# Reading the interface between a minibinder and a hemerythrin-like protein

Target, a hemerythrin-like domain-containing protein from Halochromatium: MQKTHLAPTTGVAAEITPSGNSSGELIEWDDSYSVNVAEIDRQHRHLIALYNKLHEAMSRGKGNDVLELVFDELVEYTETHFKDEESYFHAIDYPDTQRHTMEHHAFVNRLAELQDKYHSGKAFLSVETLAFIRDWLNRHIKGSDKQYTQSFNANGIF

Starting design, a 64-residue minibinder: RTERERRKRFLRFLARYWLEYTDHPEVKRLLREVIRRLYETDDDDEIDRLARILARVRRWLQSQ

Computed backbone of the complex, before any changes:
């Protein structure tokens, strides 16, 4: 039993907390993001890429014109993505359509609150707004979006 | 793009988003008017008032 306590897992070590950095980090795609629907996985990858682009622009101190361009791409693509998901939900009569759509509304509402909070502060985007987008994308894609995989696949959507 | 135009563009996005999710005729009318004014106005006081209108609509829609 000698090496077991030096080995990989104490019960706590199984939680392998990421290196402690939660705010302002890039999102790196891996298979845990997949919802097993090719078109939706493509759209999720694109959303992640847009977030990472926005993060990189802020971390490099790019000006408000660059930040606005990337932010506009992100919010416009997010709206398109939400509409596409919701169209699938309606096409298959997905049972959780209303709950999932309310999560989309909550994202837009919080984004509106954050932009209003900081509109007079000189900077186009706040670090708080960027962290909100990151955390929301992770939680929503790996949580709520995964809940629809079985329904989509049962209806022939892959 | 100026700070004013950036703000108007984001406010128009919000109004357009909510326009797709309400069936209330008077709220639809209000949102369409907000969008129209946000294309036409350069008055920061009016833009502030339009932003407050959108915040009220947003909260009302959440309470439904």
């Amino acid at each position: 039993m000698q090496k077991t306590h030096l080995a990989p897992t104490t019960g706590v070590a199984a939680e392998i907390t990421p290196s402690g950095n939660s705010s302002g980090e890039l999102i790196e795609w891996d298979d845990s993001y997949s919802v097993n629907v090719a078109e939706i996985d493509r759209q999720h990858r694109h959303l992640i890429a847009l977030y990472n682009k926005l993060h990189e622009a802020m971390s490099r101190g790019k000006g408000n014109d660059v930040l606005e361009l990337v932010f506009d791409e992100l919010v416009e693509y997010t709206e398109t993505h939400f509409k596409d998901e919701e169209s699938y939900f309606h096409a298959i009569d997905y049972p959780d359509t209303q709950r999932h759509t309310m999560e989309h509304h909550a994202f837009v509402n919080r984004l509106a609150e954050l932009q209003d909070k900081y509109h007079s502060g000189k900077a186009f985007l706040s670090v708080e707004t960027l962290a909100f987008i990151r955390d929301w994308l992770n939680r929503h894609i790996k949580g709520s979006d995964k809940q629809y995989t079985q329904s989509f696949n049962a209806n022939g959507i892959f | 793009r100026t700070e004013r135009e950036r703000r108007k563009r984001f406010l128009r996005f919000l109004a357009r988003y909510w326009l797709e999710y309400t069936d209330h005729p008077e709220v639809k009318r209000l949102l369409r008017e907000v969008i129209r004014r946000l294309y036409e106005t350069d008055d920061d006081d009016e833009i502030d008032r339009l932003a407050r209108i959108l915040a009220r609509v947003r909260r009302w829609l959440q309470s439904q």

The site is mostly helical. Target residues F71, V75, V108, L111 and A112 form a nonpolar patch, flanked by the acidic D65, E68, D72, E76, E79 and E86 and by the polar H105, N109 and H119. The binder meets it mainly through helix 1.

All structures, and all gains and losses described here, are estimated by computation and have not been measured. Each round makes replacements in the baseline, the best binder design so far, and is judged against it.

## Round 1: F13M, Y17V, E20D

Problem: On helix 1, F13 rests against target V75 and E79. Y17 contacts target E79 and V108 and hydrogen-bonds to H105, while E20 grazes target K83. What follows from replacing all three?

Solution: The variant greatly underperforms in silico, and no reliable binding arrangement emerges. Losing two aromatic rings probably leaves the middle of the site poorly covered.

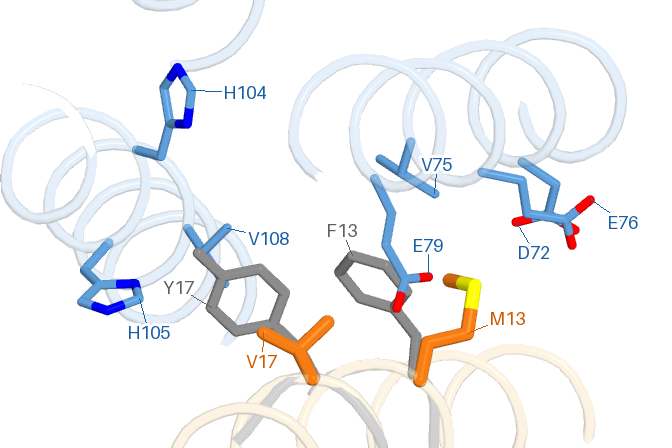
Y17V and F13M overlaid on the baseline pose near target V75, E79, H105 and V108, with old side chains gray, new ones orange and target residues blue. These views use one predicted model apiece and draw its polar contacts as dashes; the text follows the consensus of the predictions, so the two can differ.

## Round 2: R1K, Y21S

Problem: R1, in the binder's opening loop, forms a salt bridge with target E68. Y21, on helix 1, hydrogen-bonds to target E86 and leans on H105. Can lysine and serine stand in?

Solution: The pair is predicted to be strongly deleterious. The binder cannot be placed with confidence. Lysine keeps the charge, so the likelier cause is serine, which lacks tyrosine's ring and reach.

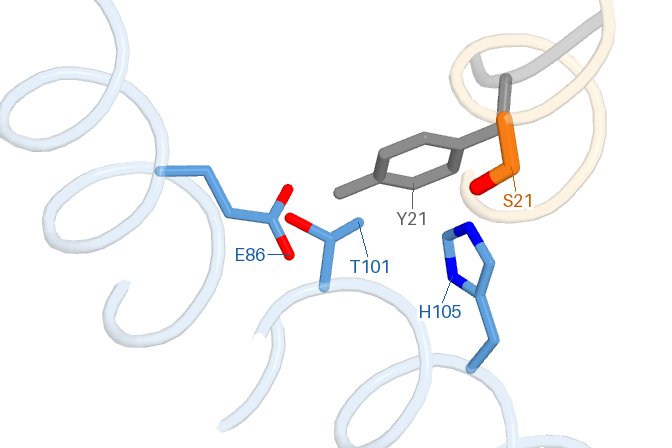
Y21S with target E86, T101 and H105.

## Round 3: E20Q, L61M

Problem: E20 only brushes target K83, and L61, on helix 3, has no lasting target contact. How do glutamine and methionine fare?

Solution: This design outperforms the start in silico and becomes the baseline. Q20 hydrogen-bonds to target E79 and K83 and packs against K83, while M61 makes no consistent contact. An amide can both donate and accept hydrogen bonds and puts no negative charge beside target E79. That plausibly explains the gain, although neither replacement is tested alone.

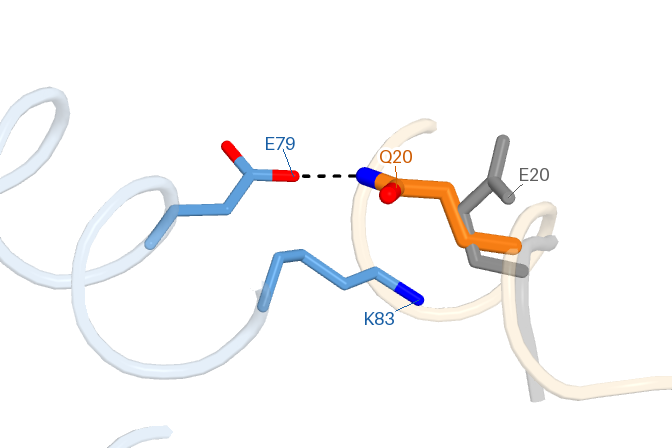
E20Q with target E79 and K83.

## Round 4: E3K, R4L, Y21R

Problem: Early in helix 1, E3 skims target G121 and K122, and R4 has no regular target partner. Y21 engages target E86 and H105. What do these replacements do?

Solution: They are expected to reduce affinity. K3 hydrogen-bonds to the backbone of target S120, and R21 forms a salt bridge with target E86, but the tyrosine's packing is gone. The new polar contacts apparently do not repay that loss.

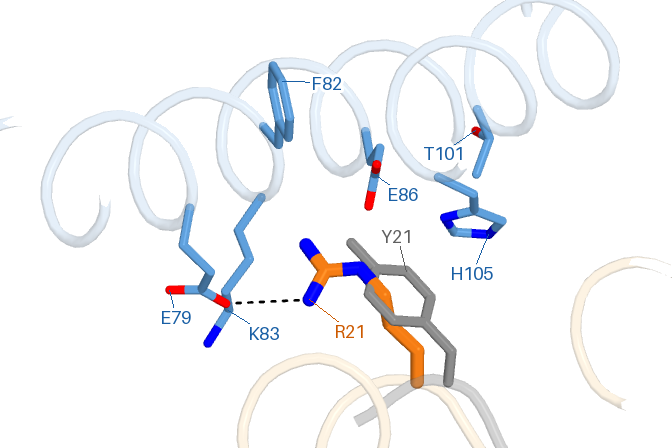
Y21R with target E79, K83, E86 and H105.

## Round 5: F10H, Y17W, Q20K

Problem: F10, on helix 1, nestles among target F71, L111, A112 and Q115. Y17 hydrogen-bonds to target H105, and Q20 to target E79 and K83. What is the effect of two different rings and a lysine?

Solution: A large drop in affinity is predicted, with no dependable model of the complex. Histidine may be too polar for the patch, and tryptophan may fit poorly in tyrosine's space, but the three effects cannot be separated.

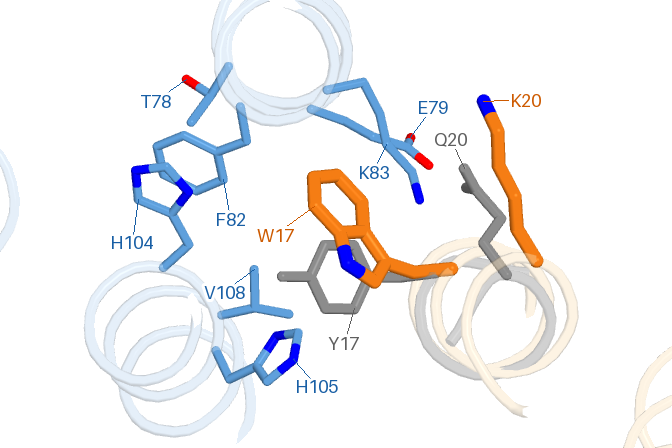
Y17W and Q20K overlaid on the baseline pose near target E79, K83, H105 and V108.

## Round 6: R9Q, F10E, R58L

Problem: R9, on helix 1, pairs with target D72, and F10 covers the nonpolar patch. R58, on helix 3, lies against target N109 and A112. How does the variant compare?

Solution: It underperforms by a wide margin in silico, and its position is uncertain. Burying glutamate among nonpolar side chains is probably costly, and all three replacements make the binder more negative against an acidic site.

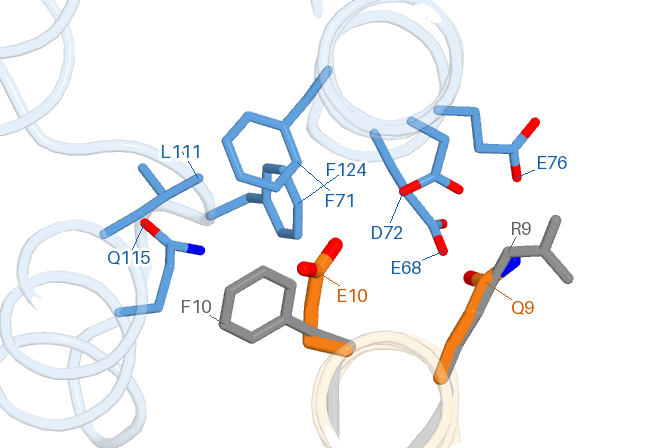
F10E and R9Q overlaid on the baseline pose near target F71, D72, L111 and Q115.

## Round 7: Q20M, R58E

Problem: Q20 hydrogen-bonds to target E79 and K83, while R58 contacts target N109 and A112. What comes of a methionine and a charge reversal?

Solution: Together they are predicted to be highly deleterious, leaving no trustworthy bound structure. Methionine cannot reproduce the amide's hydrogen bonds, and E58 may be repelled by target E113 and D116.

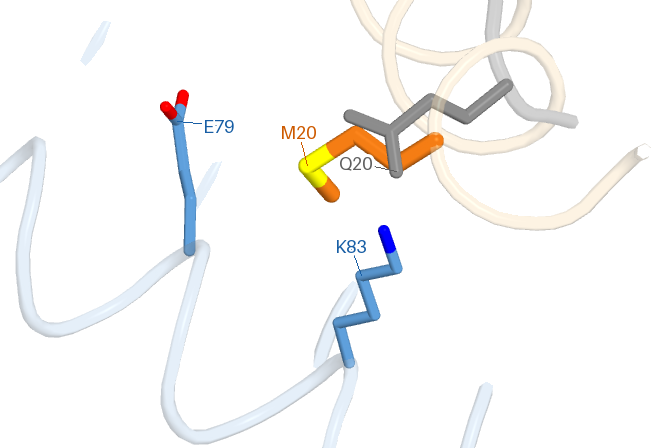
Q20M with target E79 and K83.

## Round 8: L14V, D48E, Q62A

Problem: L14, on helix 1, sits against target A112. On helix 3, D48 scarcely reaches target H119, and Q62 grazes target N109. What happens when two side chains shrink and one lengthens?

Solution: The set is predicted to be beneficial, and all three replacements join the baseline. V14 still contacts target A112, E48 packs against and hydrogen-bonds to target H119, and A62 rests on target N109. The unchanged R58 gains hydrogen bonds to target N109 and packing against E113. Smaller side chains may let helix 3 settle closer while glutamate adds reach, but the credit belongs to the set.

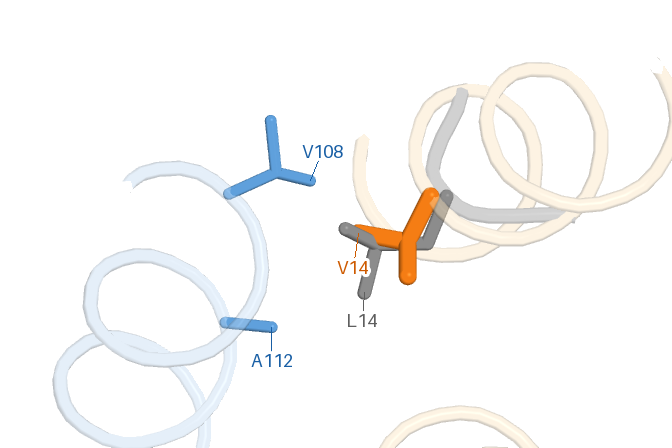
L14V with target V108 and A112.

## Round 9: R7K, Y21N

Problem: R7, on helix 1, now forms a salt bridge with target D116 and touches H119. Y21 meets target E86 and H105. How do lysine and asparagine compare?

Solution: Affinity is expected to fall sharply. K7 keeps only target H119, and N21 only target H105. W18 gains packing on target N109, but Y17 loses its packing on target E79, and Q20 and E48 lose their hydrogen bonds to target E79 and H119, respectively. The shorter side chains seem to unsettle the wider interface.

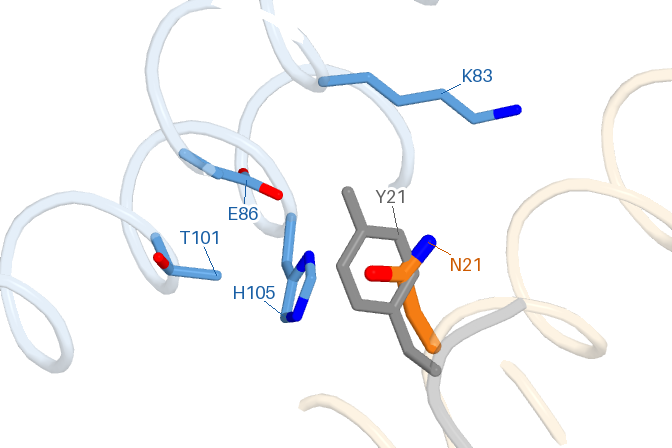
Y21N with target K83, E86, T101 and H105.

## Round 10: F13L, Y21K

Problem: F13 covers target V75 and E79, and Y21 spans target E86 and H105. Can leucine and lysine take over these roles?

Solution: In silico the variant falls far behind the baseline, with no convincing placement. Lysine could in principle pair with target E86, but, as in round 4, a complementary charge may not replace aromatic packing. F13L removes a second ring.

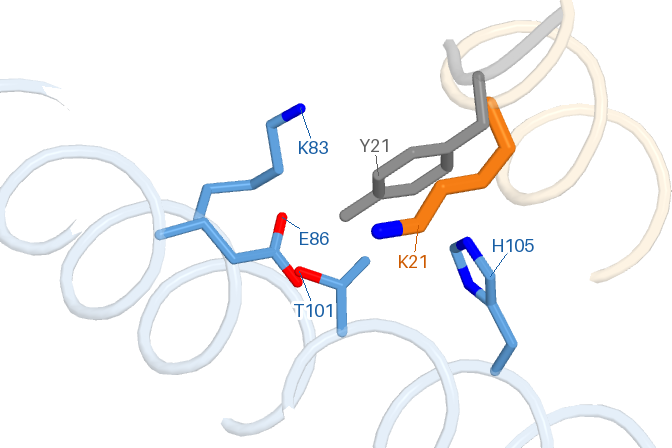
Y21K overlaid on the baseline pose near target K83, E86 and H105.

## Round 11: R6K, R7D, R9Q

Problem: Three helix 1 arginines form salt bridges: R6 with target D65 and E68, R7 with target D116, and R9 with target D72 and E76. What if all three change?

Solution: The combination is expected to reduce affinity greatly, and the bound arrangement is unresolved. This trio goes from three positive charges to no net charge, which probably removes much of its attraction to the target's acids.

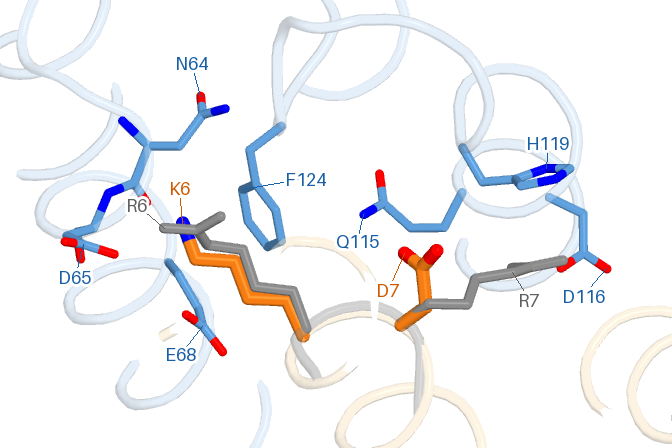
R6K and R7D overlaid on the baseline pose near target D65, E68, D116 and H119.

## Round 12: F13N, Q64L

Problem: F13 lies over target V75 and E79, while Q64, at the binder's tail, hardly touches target M102. What results from making the first polar and the second nonpolar?

Solution: The predicted effect is severely deleterious, and no clear binding mode appears. Asparagine is probably too small and polar to cover target V75, and a peripheral leucine is unlikely to compensate.

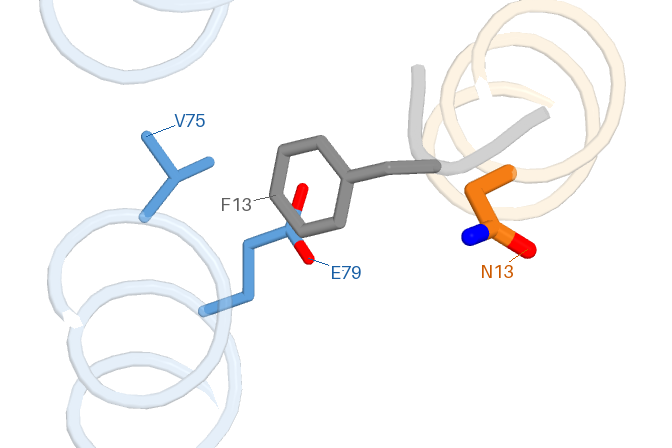
F13N with target V75 and E79.

## Round 13: R58L, A62D

Problem: R58 hydrogen-bonds to target N109, contacts A112 and forms salt bridges with E113 and D116. A62 also touches target N109. How does this altered helix 3 perform?

Solution: It underperforms in silico. L58 only brushes target N109, although D62 and W18 each gain a hydrogen bond to that residue. Those bonds seem to be worth less than the arginine's network.

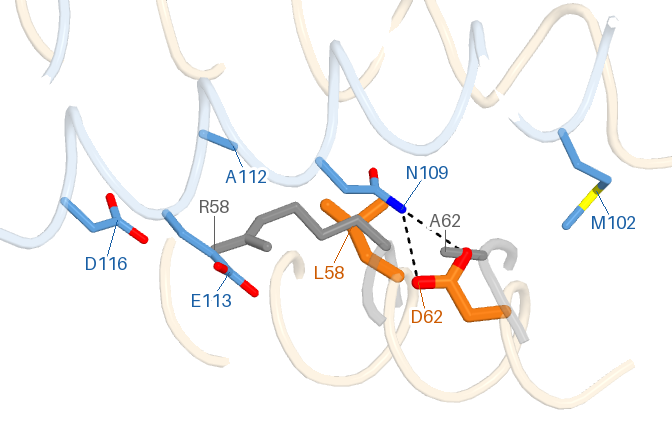
R58L and A62D with target N109, A112, E113 and D116.

## Round 14: R6Y, W18Y, E48D

Problem: R6 pairs with target D65 and E68 and lies along N64 and F124. W18, on helix 1, rests on target H105, and E48 hydrogen-bonds to target H119. What do two tyrosines and an aspartate bring?

Solution: The replacements are predicted to be deleterious. Y6 contacts only target E68, Y18 hydrogen-bonds to target N109, and D48 scarcely reaches target H119. Contacts form elsewhere, including a salt bridge from R16 to target E76, but R7 and R9 lose theirs to target D116 and E76, respectively. Weaker charge pairing is a plausible cause.

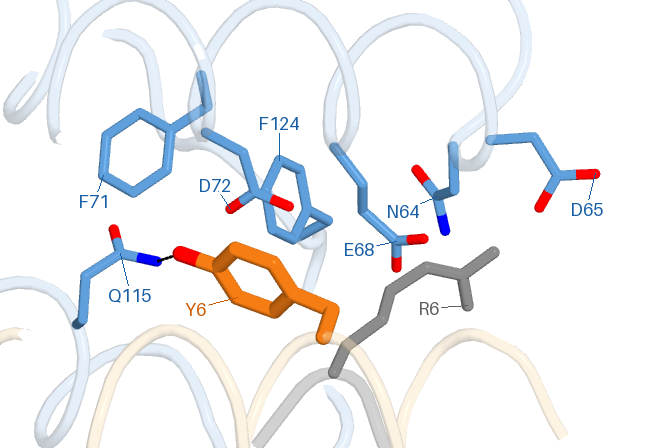
R6Y with target N64, D65, E68 and F124.

## Round 15: Q20W, Y21E

Problem: In this baseline, Q20 hydrogen-bonds to target E79, and Y21 contacts target E86 and H105. Where do tryptophan and glutamate leave the design?

Solution: Lower affinity is expected. W20 packs against target K83, giving up the amide's hydrogen bond. E21 packs against and hydrogen-bonds to target H105, but sits close to the like-charged E86. Y17 loses its hydrogen bond to target H105, and R58 its salt bridge to target E113. Repulsion and lost bonds may both contribute.

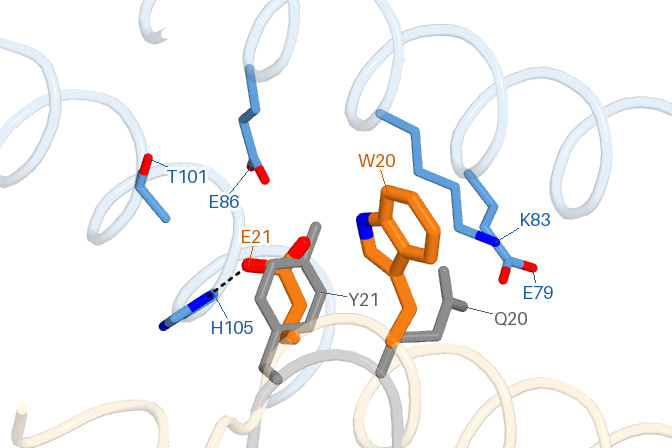
Y21E and Q20W with target E79, K83, E86 and H105.

## Round 16: R6Y, Q20Y, Y21E

Problem: R6 bridges to target D65 and E68, while Q20 and Y21 hydrogen-bond to target E79 and E86, respectively. What is the result of changing both ends of helix 1?

Solution: The variant underperforms heavily in silico and cannot be positioned reliably. R6Y and Y21E each appear earlier in variants with milder losses, so weakening both ends together may compound the harm, with Q20Y possibly adding to it.

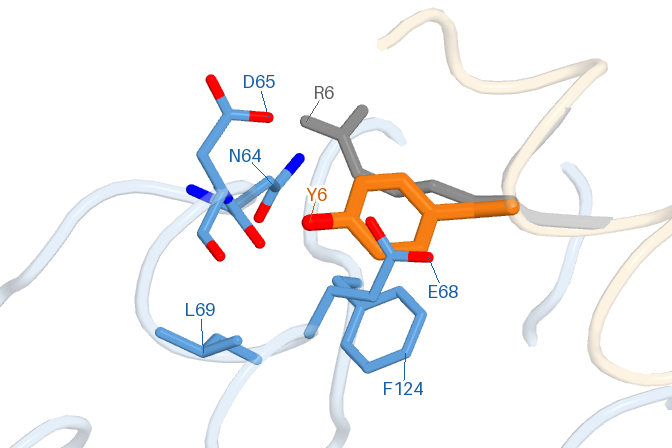
R6Y overlaid on the baseline pose near target N64, D65, E68 and F124.

## What this target wants from a binder

The best design overall comes from round 8. It carries L14V, E20Q, D48E, L61M and Q62A, outperforms the start in silico and has a confidently predicted interface.

Final design: RTERERRKRFLRFVARYWLQYTDHPEVKRLLREVIRRLYETDDDDEIERLARILARVRRWMASQ

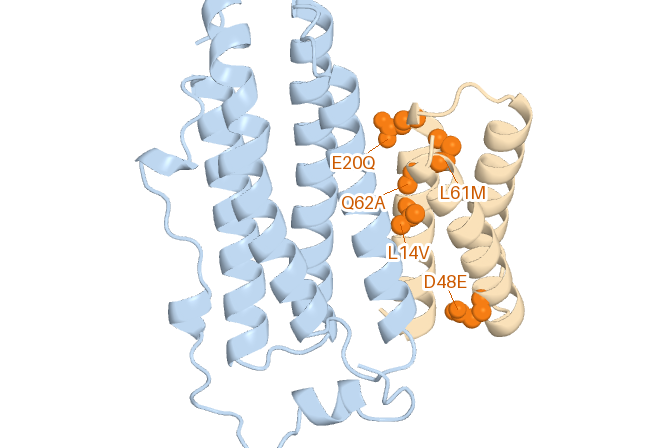
The whole final complex, with the target pale blue, the binder pale orange and side chains that differ from the start as orange spheres.

The predictions favor an aromatic stripe along binder helix 1: F10 and F13 over the nonpolar patch, with Y17 and Y21 adding hydrogen bonds to target H105 and E86. Around it, they favor arginines at binder positions 6, 7, 9 and 58 to meet the target's acids. The preferred refinements are a neutral amide at binder position 20, a glutamate at 48 long enough to reach target H119, and compact nonpolar side chains at 14 and 62.

The predictions disfavor trading the stripe's rings for smaller or charged groups, removing those arginines, and placing acids beside target E79 or E86. Because every round changes several residues, these preferences are inferred from combinations, and a new hydrogen bond or salt bridge must always be weighed against the contacts it displaces.